The target is a bacterial YCII-related domain-containing protein: MFIVILTYQKPLEVIDALLEAHVRYLDENYARGLFLASGRREPRTGGVILARAGSRSVLETALAEDPFAREGAASYEIIEFIPGKVAPHLSAMLE

The starting design is an 86-residue minibinder: RVEIDEERGLVIAEVRDGDERLRFDFPAENYPSPEFRATAEAGVELAEEALEANGGEASERTRRIIRMIKRAFELILDVLEEEENQ

Modelled complex:
Amino acid sequence: MFIVILTYQKPLEVIDALLEAHVRYLDENYARGLFLASGRREPRTGGVILARAGSRSVLETALAEDPFAREGAASYEIIEFIPGKVAPHLSAMLE
Amino acid sequence: RVEIDEERGLVIAEVRDGDERLRFDFPAENYPSPEFRATAEAGVELAEEALEANGGEASERTRRIIRMIKRAFELILDVLEEEENQ
């Protein structure tokens, strides 16, 4: 399970121009079962994606297809979680 | 609060933490199914693990966002429980 935090790197006019394509990209990945939900931050500084992928590399490949990523309009912070071990070190064990 | 956008097929959960808000869009194709509930339950647990795992290393902003994610899932579970108990 992953939490992906997006931070916009370009003006909102650029973001708005890409938004429809980004939403279609999100819908495609909901249908594939890779993304579970997404959110918008207020003020409009970025977004959040909740993803279930078999590995970090699978997730990173899918994120590279995001129109925001292709245009360099957002940066991505990936937070990986693997259930089972206690919190302080679980992130380090997530691979 | 939790809202339903039937035209877009979304369940929308909005939460606040200070001056920031996070507005989550969830695909509503299976709302309010057991599958949708299970996703929300997993989301709460994962957000809690993220806060514990990253509490010392994550920025204040990142921790705040994770707390809002957890709260959004909790709101959805509260709504689902009310519907189930009716």

The site centres on the target's strands. Its Ser38, Arg40 and Glu42 offer backbone hydrogen bonds to the binder's third strand, while a hydrophobic surface including its Ile3, Ile5, Val48, Leu50, Ile79 and Phe81 faces the binder's two helices. All structures and binding outcomes here come from computation, not measurement. Each mutant carries several swaps in the template, the best binder so far.

Would Arg23Phe/Phe26Met/Thr62Ser be expected to mature affinity? Yes, predicted affinity rises, and this mutant becomes the template. On the third strand, Arg23 sits near the target's Arg40, another positive charge. Phenylalanine keeps the backbone hydrogen bond and lies against target Arg40 and Glu42, plausibly replacing repulsion with useful contact. In the second helix, Ser62 forms a hydrogen bond to target Glu77, which threonine only grazes. Met26, meanwhile, has less contact with target Ala37 than phenylalanine does. No swap can be credited alone.

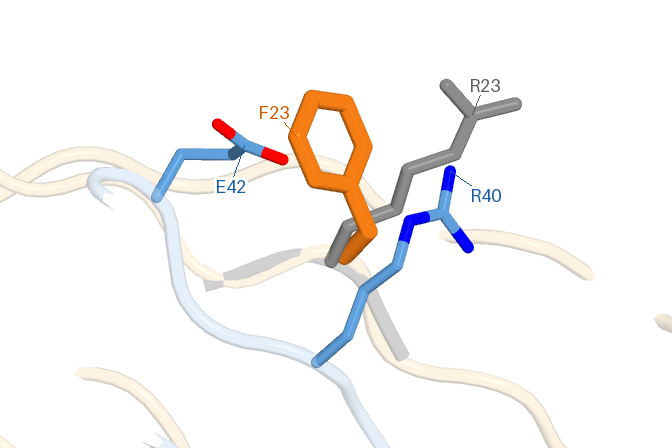
Arg23Phe beside target Arg40 and Glu42, with the old side chain gray, the new one orange and target residues blue. Each close-up shows one of several predicted models, with close polar atoms joined by dashes; the text counts only contacts that most of the models share.

How does Phe24Leu/Ala50Ile stack up against the template on predicted binding? It comes out ahead and is carried forward. In the first helix, Ala50 hardly reaches the target's Ile3 and Ile79, whereas isoleucine meets both and target Phe81, probably filling spare hydrophobic space. On the strand, the smaller Leu24 keeps target Ala37 but gives up target Val48 and Leu50.

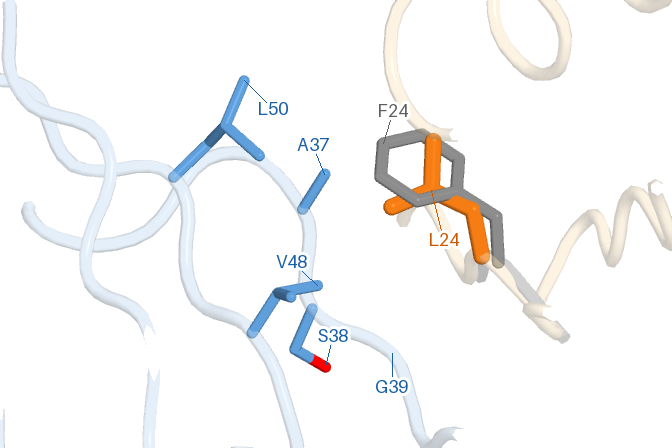
Phe24Leu with target Ala37, Ser38, Gly39, Val48 and Leu50.

Is Asp19Thr/Leu46Val/Ala58Leu/Ile69Leu a predicted improvement in binding? Yes, and all four swaps are kept. Leu58, in the loop between the helices, rests on the target's Ile79, which alanine only brushes, and this added coverage may help. Val46 in the first helix trades target Phe2 for Phe81, while Leu69 in the second keeps target Ile3 and Val48 but loses Leu50. Binder loop position 19 stays peripheral.

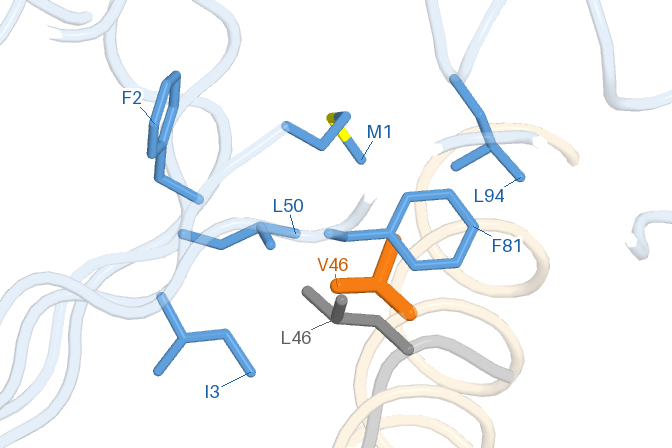
Leu46Val among target Met1, Phe2, Ile3 and Phe81.

Is Glu20Ser/Ile65Leu predicted to bind more strongly? No, it appears comparable, so the template stays. Either residue at strand position 20 only skims the target's Glu42 and Pro43. In the second helix, leucine meets the same target residues as isoleucine: Ile5, Arg41 and Val48. The unchanged contacts fit the level result.

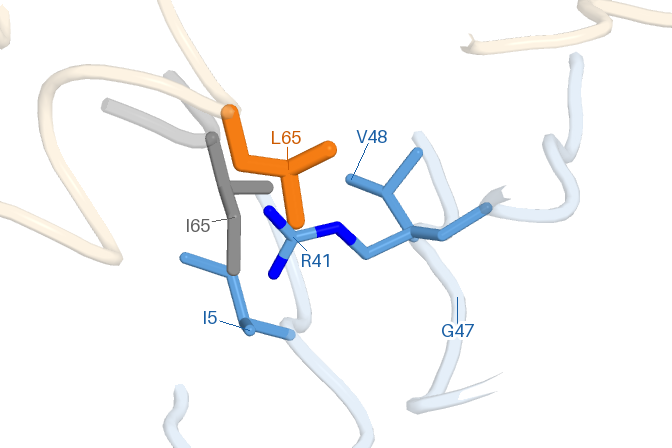
Ile65Leu facing target Ile5, Arg41 and Val48.

Would Glu41Met/Phe73Gly count as affinity-maturing? No, it erodes predicted affinity and is dropped. Phe73 in the second helix covers the target's Ala37 and Leu50, and glycine has no side chain to replace the ring. Glycine also tends to destabilize helices, making this the likelier cause, although Glu41Met in the first helix loses a contact with target Leu90 too.

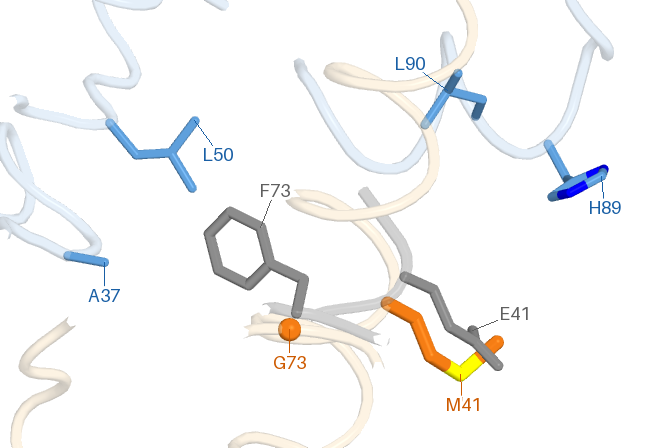
Phe73Gly and Glu41Met with target Ala37, Leu50, His89 and Leu90.

Where does Arg21Val/Asp25Val stand against the template on modelled binding? Behind it, so neither swap is kept. Both strand positions retain their backbone hydrogen bonds, to target Glu42 and Ser38 respectively, and Val25 adds one from its backbone to target Tyr30. The contacts do not explain the decline.

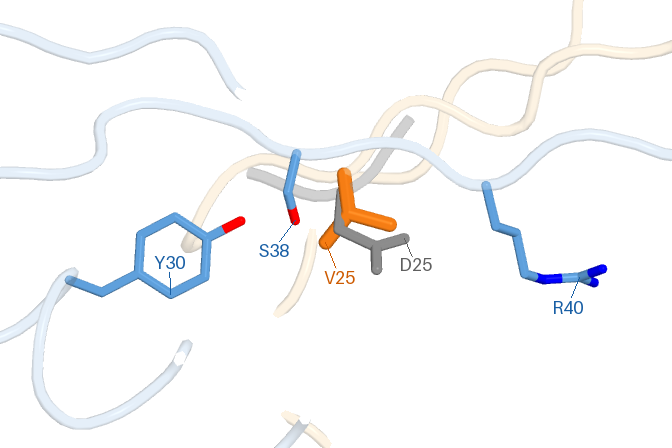
Asp25Val near target Tyr30, Ser38 and Arg40.

Does Arg8Met/Phe23Leu/Asp25Glu/Asn54Met improve on the template? No, it is a predicted step backward and is set aside. Leu23 keeps the backbone pairing but lacks the ring's contacts with target Arg40 and Glu42. That loss may outweigh a new salt bridge from Glu25 to target Arg40 and closer contact between Met54 and target Ile79. In a binder loop, Arg8Met gives up only a faint touch on target Val23.

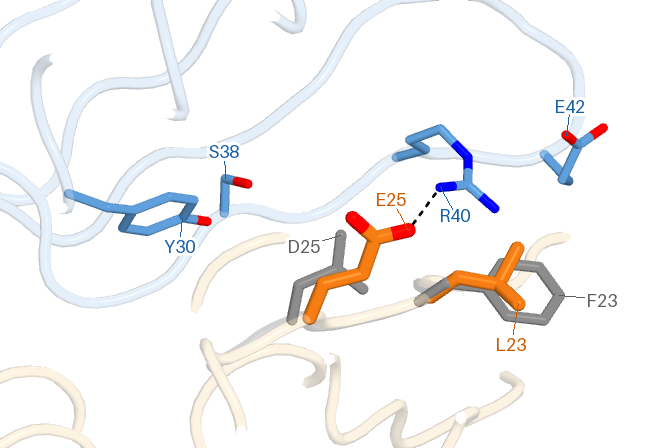
Phe23Leu and Asp25Glu alongside target Tyr30, Ser38, Arg40 and Glu42.

Is Phe23Arg/Ile50Ala/Ser62Thr expected to bind more tightly? No, predicted binding is weaker, and the template holds. All three swaps restore starting residues. Arg23 again puts positive charge beside target Arg40, and Ala50 withdraws from the target's Ile3, Ile79, Glu80 and Phe81. Thr62 keeps the hydrogen bond to target Glu77 here, so that bond does not require serine, and the other two swaps are the likelier causes.

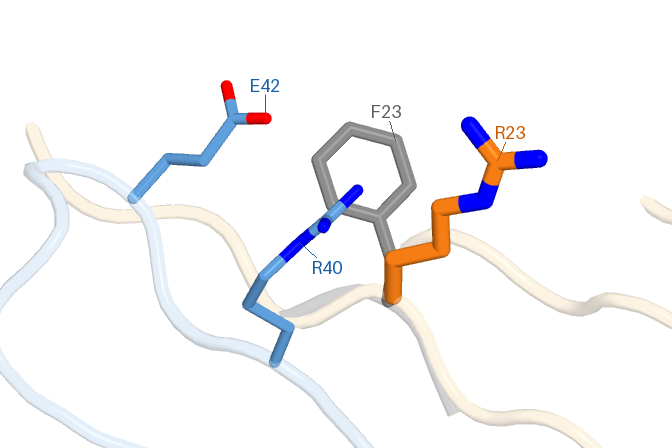
Phe23Arg next to target Arg40 and Glu42.

Should Asn54Gln/Arg61Glu be considered affinity-maturing? Yes, computed affinity improves, making this the new template. In the second helix, Arg61 hydrogen-bonds to target Thr7 but lies near the positive target Arg41. Glutamate gives up that bond and turns the like-charge pairing into a salt bridge, and the binder's Glu20 now bridges to the same arginine. In the first helix, Gln54, one carbon longer than asparagine, hydrogen-bonds to the backbone of target Glu80 and touches target Ile82. Either swap could contribute.

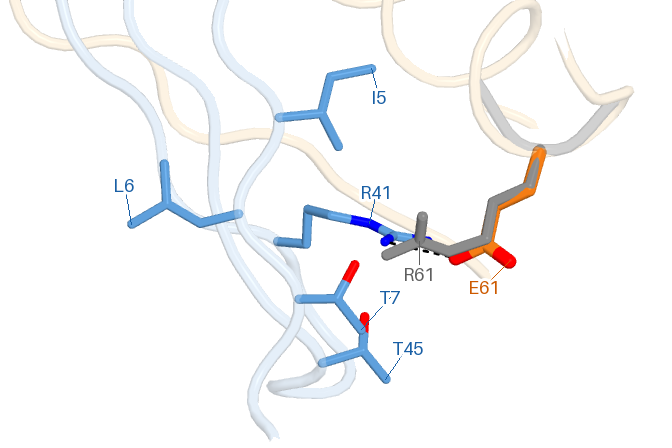
Arg61Glu with target Ile5, Thr7, Arg41 and Thr45.

How does Ile65Leu/Leu75Ala compare with the template on computed binding? It is ahead, and both second-helix swaps are adopted. Leu65 keeps target Ile5 and Arg41 but loses target Val48, and position 75 has no lasting target contact with either side chain. These contacts offer no clear reason for the gain. Ile65Leu also appears in the earlier level mutant, so Leu75Ala or the changed surroundings may matter.

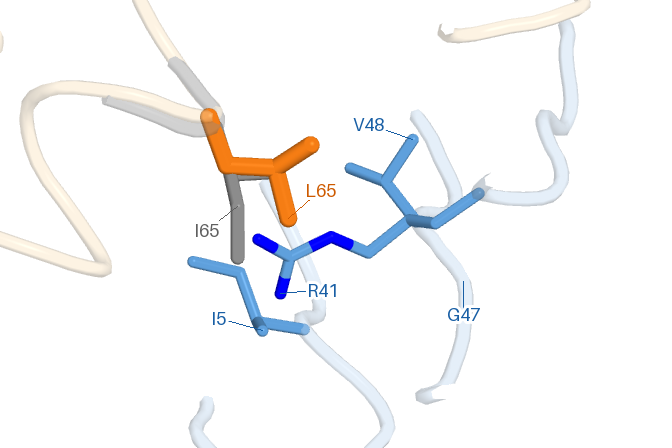
Ile65Leu amid target Ile5, Arg41, Gly47 and Val48.

Is Glu45Pro/Gln54Ala an improvement for binding? No, it is predicted to be a large step backward and is discarded. Ala54 touches target Pro88 but loses glutamine's hold on target Glu80 and Ile82. Position 45 only grazes target Phe81 either way, but proline lacks the amide hydrogen a helix uses. Distortion of the first helix could explain why the binder's Val46 and Ile50 also lose contacts.

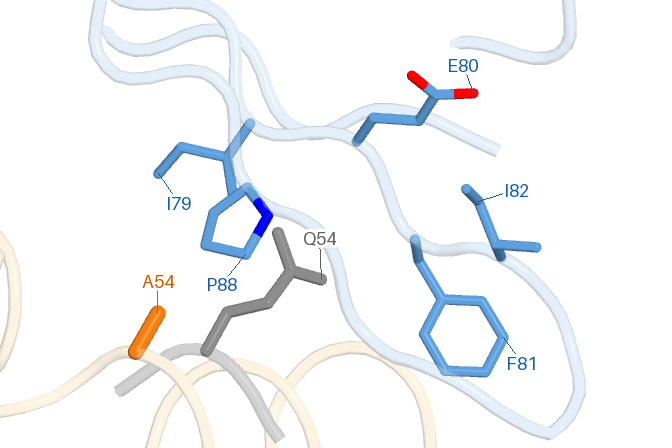
Gln54Ala near target Glu80, Ile82 and Pro88.

Is stronger binding predicted for Phe23Arg/Asp25Val/Gln54Asn/Met68Thr? No, it appears far weaker, and the template is unchanged. Arg23 replaces ring contacts with a like charge near target Arg40, while the shorter Asn54 loses the hydrogen bond to target Glu80 and the contact with target Ile82. These costs may add up. Val25 preserves the backbone pairing, and binder position 68 stays clear of the target.

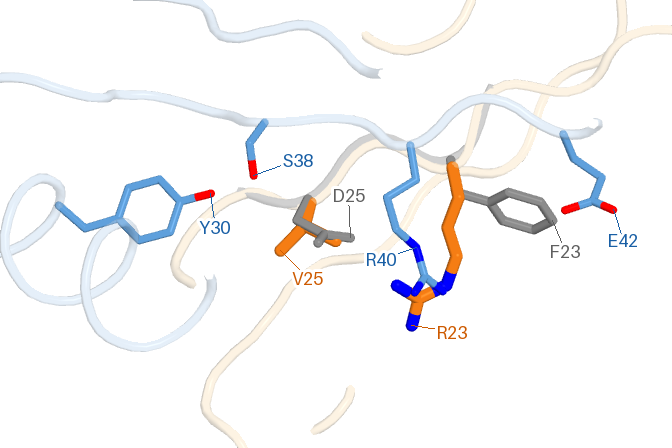
Phe23Arg and Asp25Val opposite target Tyr30, Ser38, Arg40 and Glu42.

Would Glu20Ser/Thr39Asp/Ala47Val mature affinity? No, predicted affinity erodes sharply, and the mutant is dropped. Unlike in the earlier Glu20Ser mutant, Glu20 now has a salt bridge to target Arg41 and a contact with target Pro43 to lose. In the first helix, Asp39 gains a salt bridge to target Arg52 but sets a charge against the hydrophobic target Leu36, which may be costly. Val47 adds bulk while still scarcely reaching target Ile3.

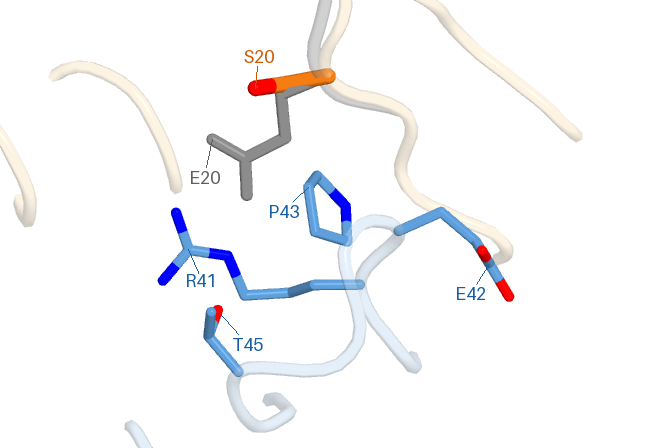
Glu20Ser beside target Arg41, Glu42 and Pro43.

How does Glu20His/Phe23Trp/Val46Phe/Gln54Phe stack up on predicted binding? It falls behind, and the template stays. Phe46 touches much more of the target's hydrophobic surface, and Trp23 adds target Arg41. However, His20 loses the salt bridge to that arginine, Phe54 loses the bond to target Glu80, and the binder's Ile50, Leu58 and Ser62 each shed an interaction. The added bulk seems not to repay these losses.

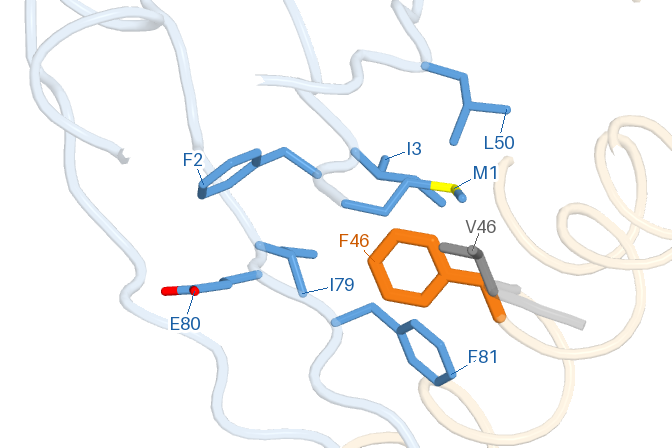
Val46Phe among target Met1, Phe2, Ile3, Leu50, Ile79 and Phe81.

Is Leu22Tyr/Asp25Thr/Leu69Lys an improvement over the template? No, predicted binding is far worse, and it is not kept. The mutant cannot be placed reliably on the target, so only the old contacts offer clues. Leu69 lies against target Ile3 and Val48, where lysine would probably bury a charge. Tyrosine may crowd the spot where Leu22 meets target Gly39, and Thr25 alters a position paired with target Ser38.

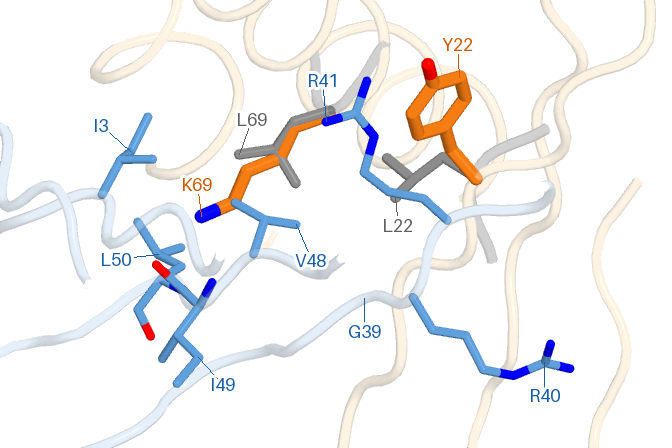
Leu69Lys and Leu22Tyr laid onto the template's pose, with target Ile3, Gly39, Val48 and Leu50.

Is Ile50Asn/Leu69Gln modelled as binding more strongly? No, it appears weaker and is set aside. Asn50 keeps target Ile79 but loses target Ile3 and Phe81, and Gln69 only skims target Ile3, Val48 and Leu50. Both swaps bring polar amides to a greasy surface that probably offers little in exchange for the water they shed.

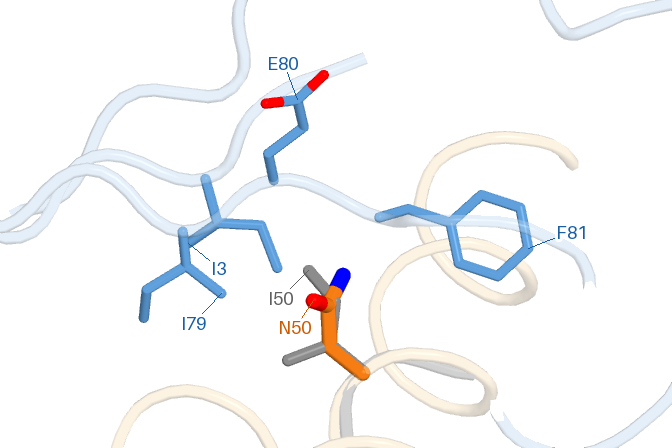
Ile50Asn facing target Ile3, Ile79, Glu80 and Phe81.

Would Glu20Tyr/Glu49Ile/Leu69Lys be an affinity-maturing change? No, computed affinity falls steeply, and the template stands. No dependable bound arrangement emerges. Tyr20 cannot make glutamate's salt bridge to target Arg41, and Ile49 replaces a first-helix residue that touches target Phe81. Both mutants that lack a reliable placement carry Leu69Lys, which points to the lysine without isolating it.

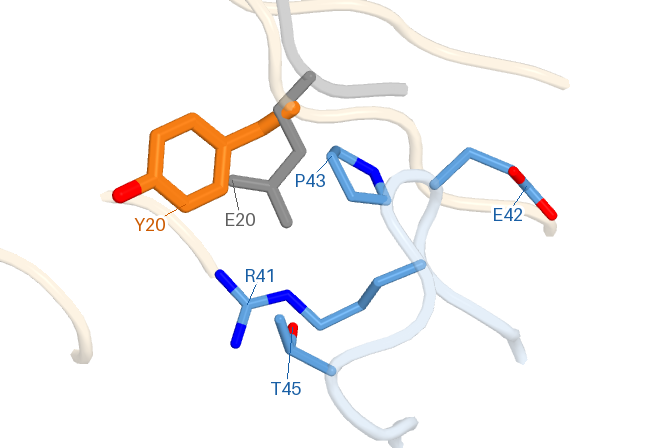
Glu20Tyr laid onto the template's pose, with target Arg41, Glu42 and Pro43.

The best design overall is the template that emerges from Ile65Leu/Leu75Ala. It carries Asp19Thr/Arg23Phe/Phe24Leu/Phe26Met/Leu46Val/Ala50Ile/Asn54Gln/Ala58Leu/Arg61Glu/Thr62Ser/Ile65Leu/Ile69Leu/Leu75Ala and is predicted to bind far better than the start, with a confidently modelled interface.

Its sequence is: RVEIDEERGLVIAEVRDGTERLFLDMPAENYPSPEFRATAEAGVEVAEEILEAQGGELSEESRRLIRMLKRAFEAILDVLEEEENQ

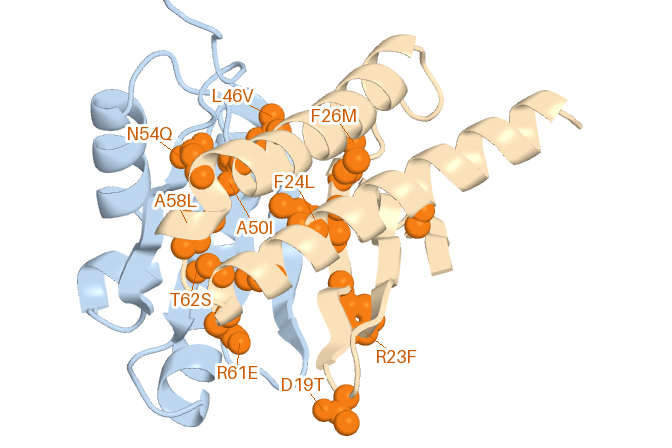
The final complex, with the target pale blue, the binder pale orange and side chains that differ from the start as orange spheres.

Against this target, the predictions favor a binder strand whose positions 21, 23 and 25 pair with the target backbone, with phenylalanine at 23 lying over target Arg40 and Glu42. Across the hydrophobic surface they favor the binder's Val46, Ile50, Leu58, Leu65, Leu69 and Phe73. Around it they favor matched polar groups: glutamates at 20 and 61 for target Arg41, glutamine at 54 for the backbone of target Glu80, and a small hydroxyl side chain at 62 for target Glu77.

Because the swaps come in groups, each preference is an inference. With that caution, the predictions argue against arginine at binder positions 23 and 61, polar or charged side chains at 50 and 69, shrinking 50 or 73, replacing Asp25, proline or glycine within the helices, and extra bulk that costs hydrogen bonds or salt bridges.